# Side-chain swaps in an antibody against a DUF4440 protein

The target is a DUF4440 domain-containing protein from Phycisphaerae.

Target sequence: MSSIGNGTEGLGEAVDAFYSALLAMFGGDAAPMKAAWWHDDDVSYMGPGGDHRVGWDEIASEWDRQASLDLGGQVTPERRHLLTGEDLAVFTCVETGANLVDGRTAPVSIRASTVLRKRDGVWKVVAHQSDRLDHVAITS

Starting antibody Fv, with each chain numbered sequentially: VH: EVQLQESGPSLVKPSQTLSLTCSVTGDSITSAQWNWIRKFPGNKLEYMGYISARGRSDYNPSLESRISITRDTSKNQYYLQLNSVTTEDTATYFCARVSYDYPFAYWGQGTTLTVSS VL: QAVVTQESALTTSPGETVTLTCRSSTGAVKPGGNTNWVQEKPDHLFTGLIGGTLNRYPGVPARFSGSLIGDKAALTITGAQTEDEAIYFCALFDDVQYVFGGGTKLTVL

All structures and outcomes here are computed predictions, and none has been tested in the laboratory.

## Mutant 1: CDR-H3 and CDR-L1

The swaps are heavy Ser99 to Gly, Tyr100 to Leu and Asp101 to Tyr, plus light Pro31 to Leu. In the starting design, our first reference, Tyr100 lies against target Pro48, Gln66 and Leu69, and Asp101 pairs with target Arg132. Ser99 and Pro31 only graze the target.

Predicted affinity rises, and this mutant becomes the reference. The backbone of Gly99 hydrogen-bonds to target Arg65, Leu100 nestles against target Gln66, Leu69 and Leu71, and Tyr101 covers target Pro48, Gly49 and Arg132. Light Asn55 also bonds to target Gly49. Better nonpolar packing may outweigh the lost salt bridge, though no swap can be credited alone.

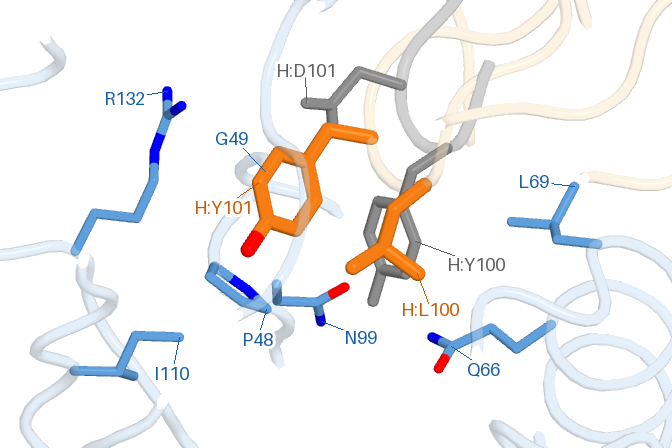
Heavy Tyr100 to Leu and Asp101 to Tyr near target Pro48, Leu69 and Arg132, with old side chains gray, new ones orange and target residues blue. Each close-up shows one of several predicted models, with close polar atoms joined by dashes; a bond that most other predictions lack is treated as absent in the text.

## Mutant 2: CDR-H1 and CDR-H2

Heavy Gly26 goes to His, Asp27 to Tyr, Ala32 to Val and Arg54 to Leu. Gly26 has no stable contact, Asp27 meets target Gly103, Ala32 brushes target Leu71, and Arg54 forms a salt bridge with target Asp70.

The mutant is far less likely to bind, by the model, and is dropped. No reliable pose emerges. Removing a positive partner for target Asp70 is one plausible cause.

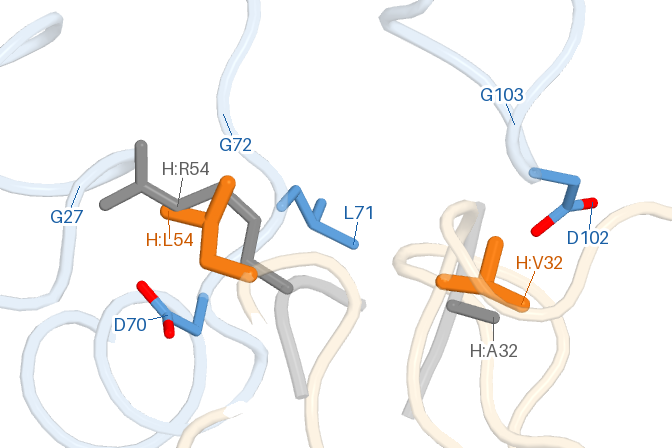
Heavy Arg54 to Leu and Ala32 to Val near target Asp70 and Leu71.

## Mutant 3: CDR-H3 and the light loops

Heavy Tyr101 returns to Asp, alongside light Thr35 to Val, Leu54 to Ser and Asp95 to Asn. Tyr101 covers target Pro48, Gly49 and Arg132, while Thr35 has no contact. Leu54 skims target His52, and Asp95 sits near the like-charged target Asp64.

Predicted affinity is essentially unchanged, so the reference stands. Asp101 regains its salt bridge to target Arg132 and bonds to the backbone of target Gly49. Polar bonding and ring packing may be comparable options here.

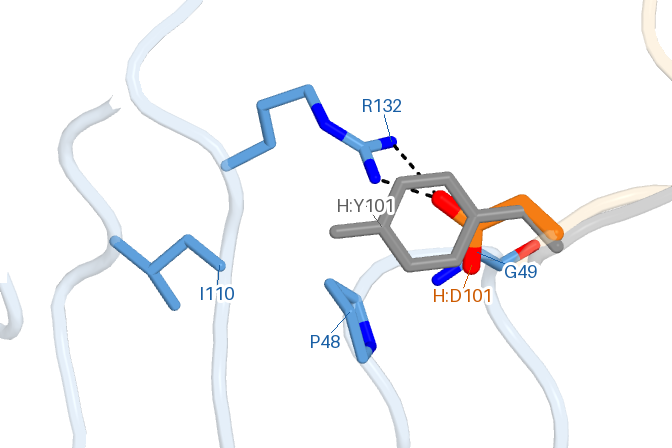
Heavy Tyr101 to Asp beside target Pro48, Gly49 and Arg132.

## Mutant 4: CDR-H2, CDR-L1 and CDR-L3

Heavy Asp58 becomes Asn, with light Lys30 to Arg, Thr35 to Ile and Gln97 to Leu. None of the old residues holds a steady contact with the target.

This mutant is expected to be a stronger binder and takes over as the reference. The new residues make no steady contacts either, although light Asn55 now leans on target Asp51. The contacts do little to explain the gain.

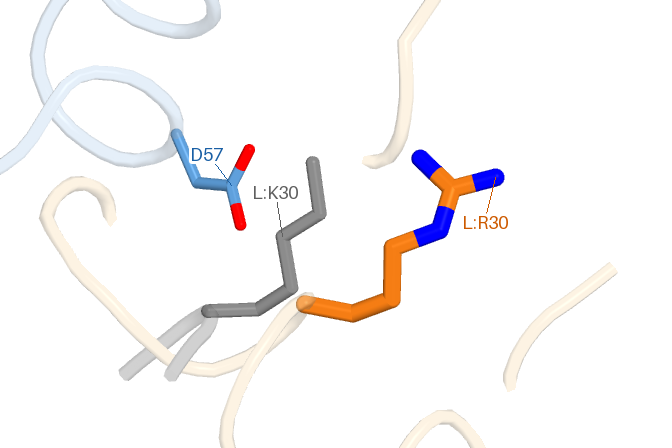
Light Lys30 to Arg near target Asp57.

## Mutant 5: light position 29

The only swap is light Val29 to Ile. The valine rests against target Asp57.

The model expects about the same binding, and the swap is not kept. Ile29 loses that contact and light Gly33 its bond to target Arg53, while heavy Gln33 gains a bond to the backbone of target Ser68. These changes may cancel.

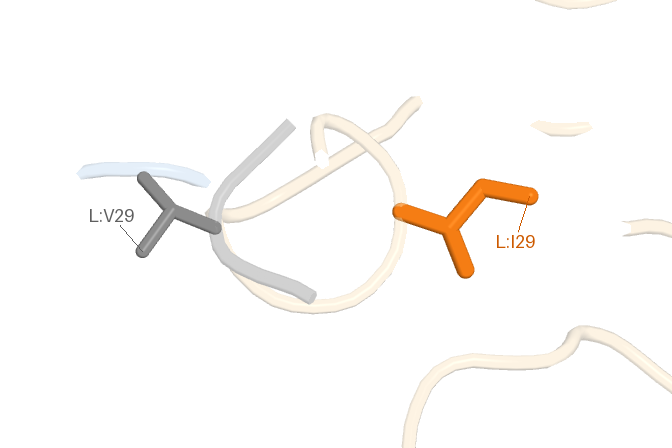
Light Val29 to Ile, with the old binder overlaid on the new pose and no target residue near enough to draw.

## Mutant 6: four loops across both chains

Heavy Tyr50 goes to Met and Tyr101 to Ile, while light Val29 goes to Trp and Phe93 to Leu. On the target, Tyr50 grazes Ser68, Tyr101 covers Pro48 and Gly49, Val29 meets Asp57, and Phe93 lies against Asp64 and Arg65.

Predicted affinity falls sharply, and the mutant is set aside. The antibody docks differently, with Ile101 against target Gly12, Val15, Leu82 and Phe91. Losing the aromatic rings, or adding bulk at light 29, may spoil the original fit.

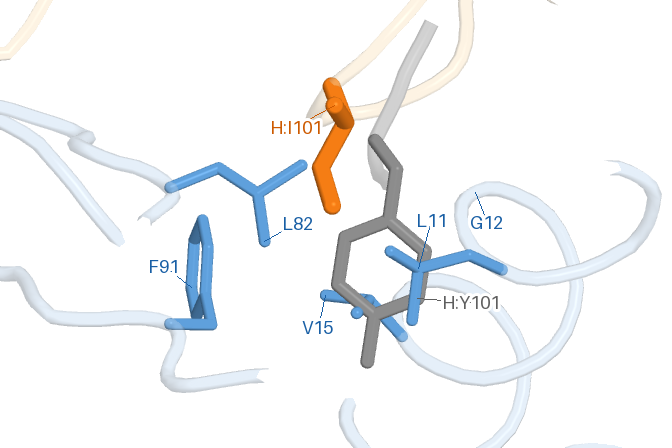
Heavy Tyr101 to Ile near target Val15, Leu82 and Phe91, with the old binder overlaid on the new pose.

## Mutant 7: the heavy loops and CDR-L1

Here heavy Gln33 becomes Tyr, Tyr50 becomes Thr and Tyr102 becomes Ser, with light Asn34 to Asp. Gln33 hydrogen-bonds to target Ser68, which Tyr50 brushes. Tyr102 touches target Gly49 and bonds to target Arg132, and Asn34 bonds to target Arg53 and Ser61.

The combination is expected to hurt badly and is discarded. The model cannot place the antibody with confidence, perhaps because several hydrogen-bonding groups change at once.

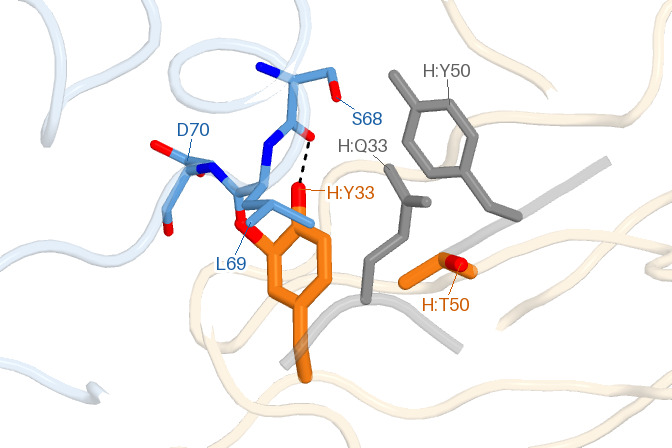
Heavy Gln33 to Tyr and Tyr50 to Thr near target Ser68, Leu69 and Asp70.

## Mutant 8: light position 52

Light Gly52, which lies just within reach of target Arg53, is swapped to Glu.

The mutant is predicted to bind much worse, leaving the reference in place. Glu52 forms a salt bridge with target Arg65 but sits near the acidic target Asp51 and Glu62. Heavy Gly99 loses its bond to that arginine, and heavy Leu100 leaves target Leu71. Crowding, compounded by repulsion, probably costs more than the salt bridge returns.

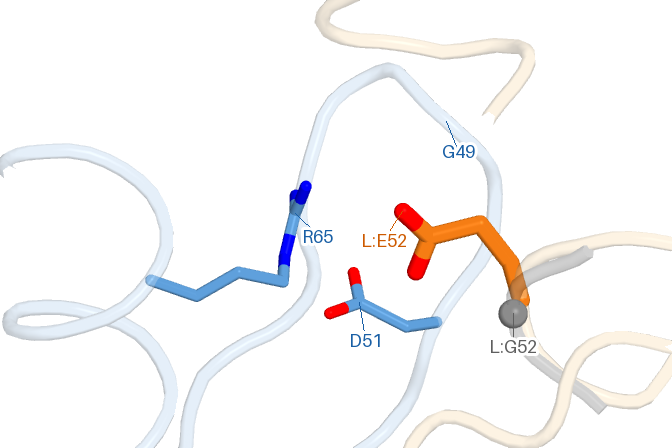
Light Gly52 to Glu near target Asp51 and Arg65, with the old binder overlaid on the new pose.

## Mutant 9: the heavy loops and CDR-L3

The swaps are heavy Gln33 to Ser, Arg54 to Lys and Leu100 to Val, plus light Phe93 to Tyr. On the target, Gln33 bonds to Ser68, and Arg54 to Gly27 and Asp70. Leu100 contacts target Phe26, Gln66, Leu69 and Leu71, and Phe93 meets target Asp64 and Arg65.

Predicted affinity drops steeply, and nothing is carried forward. Ser33 bonds to the backbone of target Leu69 instead, Lys54 loses the salt bridge, Val100 misses target Phe26, and Tyr93 keeps only target Arg65. Even conservative swaps can apparently lack the necessary reach or geometry.

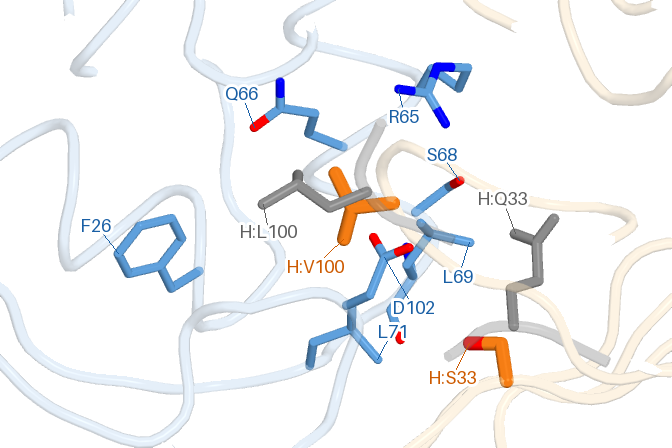
Heavy Leu100 to Val and Gln33 to Ser near target Gln66, Ser68, Leu69 and Leu71.

## Mutant 10: two loops on each chain

Heavy Gln33 goes to Lys and Tyr50 to Leu, with light Gly32 to Asn and Phe93 to Leu. Gln33 and Tyr50 adjoin target Ser68, Gly32 skims target Glu58, and Phe93 rests on target Asp64 and Arg65.

By the model, binding becomes much less likely, so the reference stays. No trustworthy pose is found. As in mutants 7 and 9, replacing heavy Gln33 may contribute, but it never changes alone.

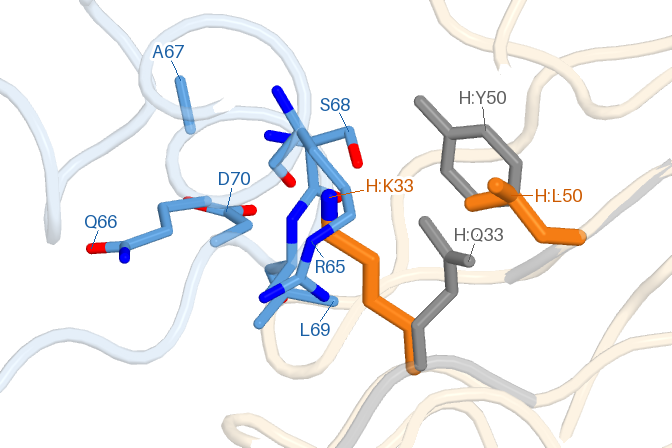
Heavy Gln33 to Lys and Tyr50 to Leu near target Ser68 and Leu69, with the mutant overlaid on the earlier design's pose.

## Mutant 11: light position 34

Light Asn34 is swapped to Tyr. The asparagine hydrogen-bonds to target Arg53 and Ser61.

This is expected to be a far weaker binder and is not retained. Tyr34 presses against target Arg53 and Arg65 without those bonds, and heavy Gly99, Tyr102 and Pro103 all lose contacts. The site seems to need a compact amide, which can both donate and accept hydrogen bonds.

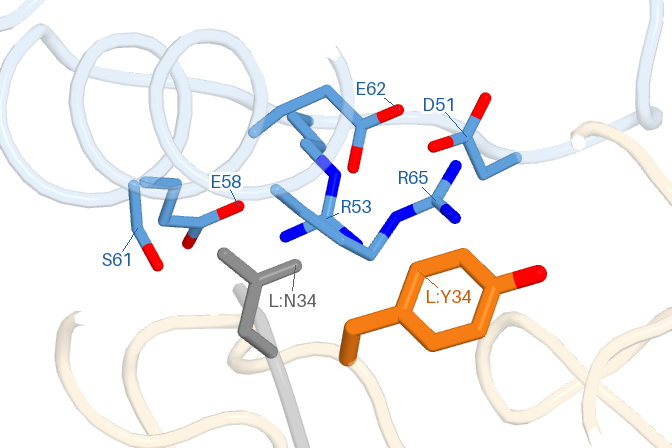
Light Asn34 to Tyr among target Arg53, Ser61 and Arg65.

## Mutant 12: light position 54

Light Leu54, in slight contact with target His52, becomes Phe.

The swap is expected to help, giving a new reference. Phe54 still only brushes that histidine. Elsewhere, light Val96 gains contact with target Ser68 and light Val29 leaves target Asp57. The benefit may be indirect, since the ring's own contacts do not explain it.

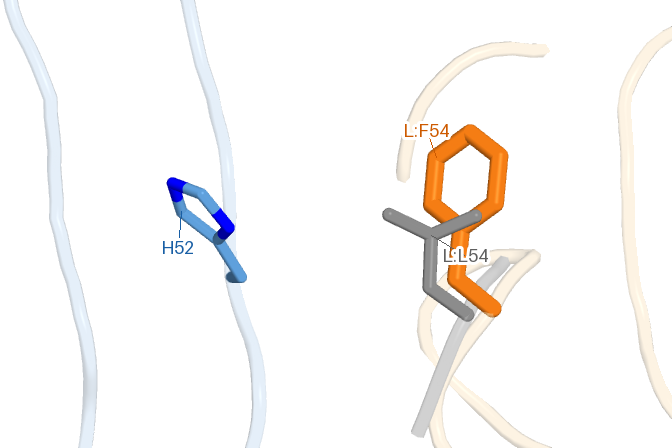
Light Leu54 to Phe beside target His52.

## Mutant 13: light position 52

Light Gly52, at the fringe of target Asp51 and Arg53, now goes to Asn.

Predicted affinity falls, and glycine stays. Asn52 makes only glancing contacts, while heavy Tyr102 leaves target Gly49, heavy Pro103 leaves target Arg65, and light Asn55 leaves target Asp51. Because a neutral residue also costs something, bulk probably matters here as well as charge.

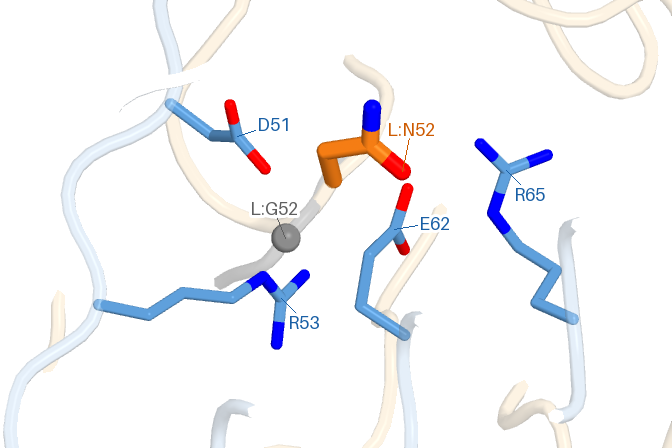
Light Gly52 to Asn among target Asp51, Arg53, Glu62 and Arg65.

## Mutant 14: CDR2 and CDR3 of both chains

Heavy Ala53 goes to Leu and Leu100 to Met, with light Gly52 to Asn and Tyr98 to Trp. Ala53 and Leu100 both contact target Leu69 and Leu71. Gly52 skims target Asp51 and Arg53, and Tyr98 grazes target Arg65.

The model predicts much worse binding, and the mutant is dropped. The pose shifts. Leu53, Asn52 and Trp98 gain contacts, but Met100 misses target Leu71, and heavy Gly99, Tyr102 and Pro103 lose their hold. Added bulk plausibly displaces CDR-H3, and Asn52 is already unfavorable alone.

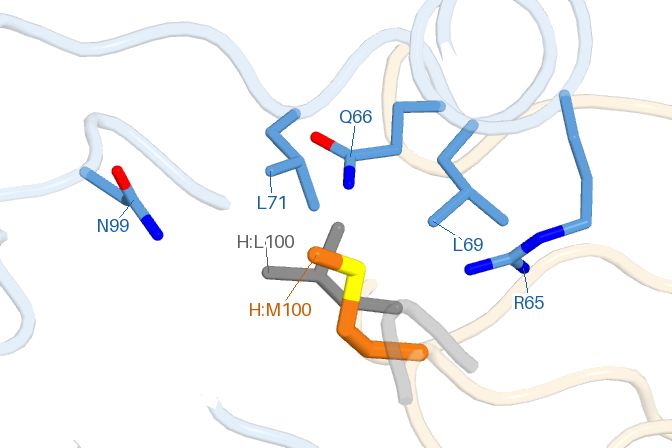
Heavy Leu100 to Met near target Gln66, Leu69 and Leu71.

## Mutant 15: CDR-H3, CDR-L1 and CDR-L2

Heavy Tyr101 becomes Leu, with light Arg30 to Lys, Thr53 to Val and Asn55 to Lys. Tyr101 covers target Pro48 and Gly49. Asn55 bonds to the backbone of target Gly49 and touches target Gly50 and Asp51, while Arg30 and Thr53 have no steady contact.

The result is expected to be a weaker binder and is not kept. Lys30 gains a salt bridge to target Asp57, but Leu101 makes only faint contact and Lys55 loses the backbone bond. A looser grip around target Gly49 is a likely reason.

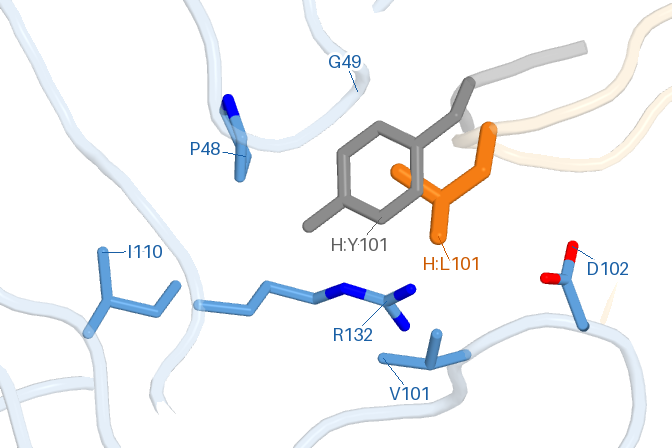
Heavy Tyr101 to Leu near target Pro48, Gly49 and Arg132.

## What this target wants

Mutant 12 is the best design, predicted to bind far better than the start and with a confidently modelled interface. It combines its own swap with those of mutants 1 and 4.

Final sequence: VH: EVQLQESGPSLVKPSQTLSLTCSVTGDSITSAQWNWIRKFPGNKLEYMGYISARGRSNYNPSLESRISITRDTSKNQYYLQLNSVTTEDTATYFCARVGLYYPFAYWGQGTTLTVSS VL: QAVVTQESALTTSPGETVTLTCRSSTGAVRLGGNINWVQEKPDHLFTGLIGGTFNRYPGVPARFSGSLIGDKAALTITGAQTEDEAIYFCALFDDVLYVFGGGTKLTVL

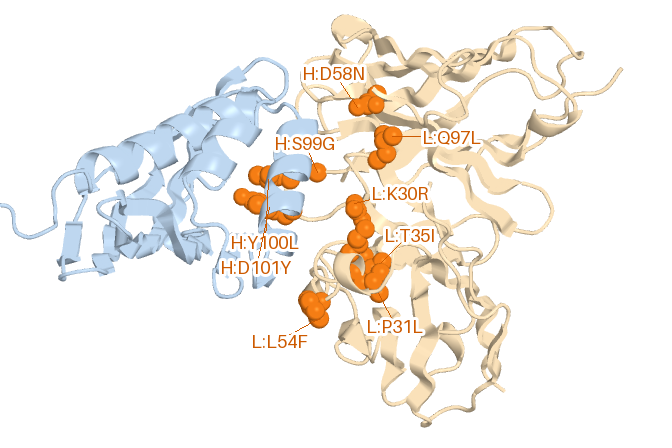
The final complex, with the target pale blue, the binder pale orange and side chains that differ from the start as orange spheres.

The predictions favor a close fit to the target helix bearing Ser61 through Leu69, and to the loop after it. Heavy Leu100 supplies nonpolar packing against target Leu69 and Leu71, while the backbone at heavy 99 and 100 bonds to target Arg65. Heavy Gln33 and light Asn34 offer amides to target Ser68 and Ser61, light Phe93 lays a ring along the helix, and heavy Arg54 and Arg56 pair with target Asp70. Around target Gly49, the favored partners are tyrosines at heavy 101 and 102 and asparagine at light 55, though Asp also seems tolerated at heavy 101.

The single swaps give the firmest guidance: the model prefers Phe at light 54, Gly at light 52 and Asn at light 34. Avoid bulk at the latter two positions, and avoid an acid beside target Asp51 and Glu62. A new salt bridge is unlikely to raise predicted affinity if CDR-H3 loses its contacts in exchange.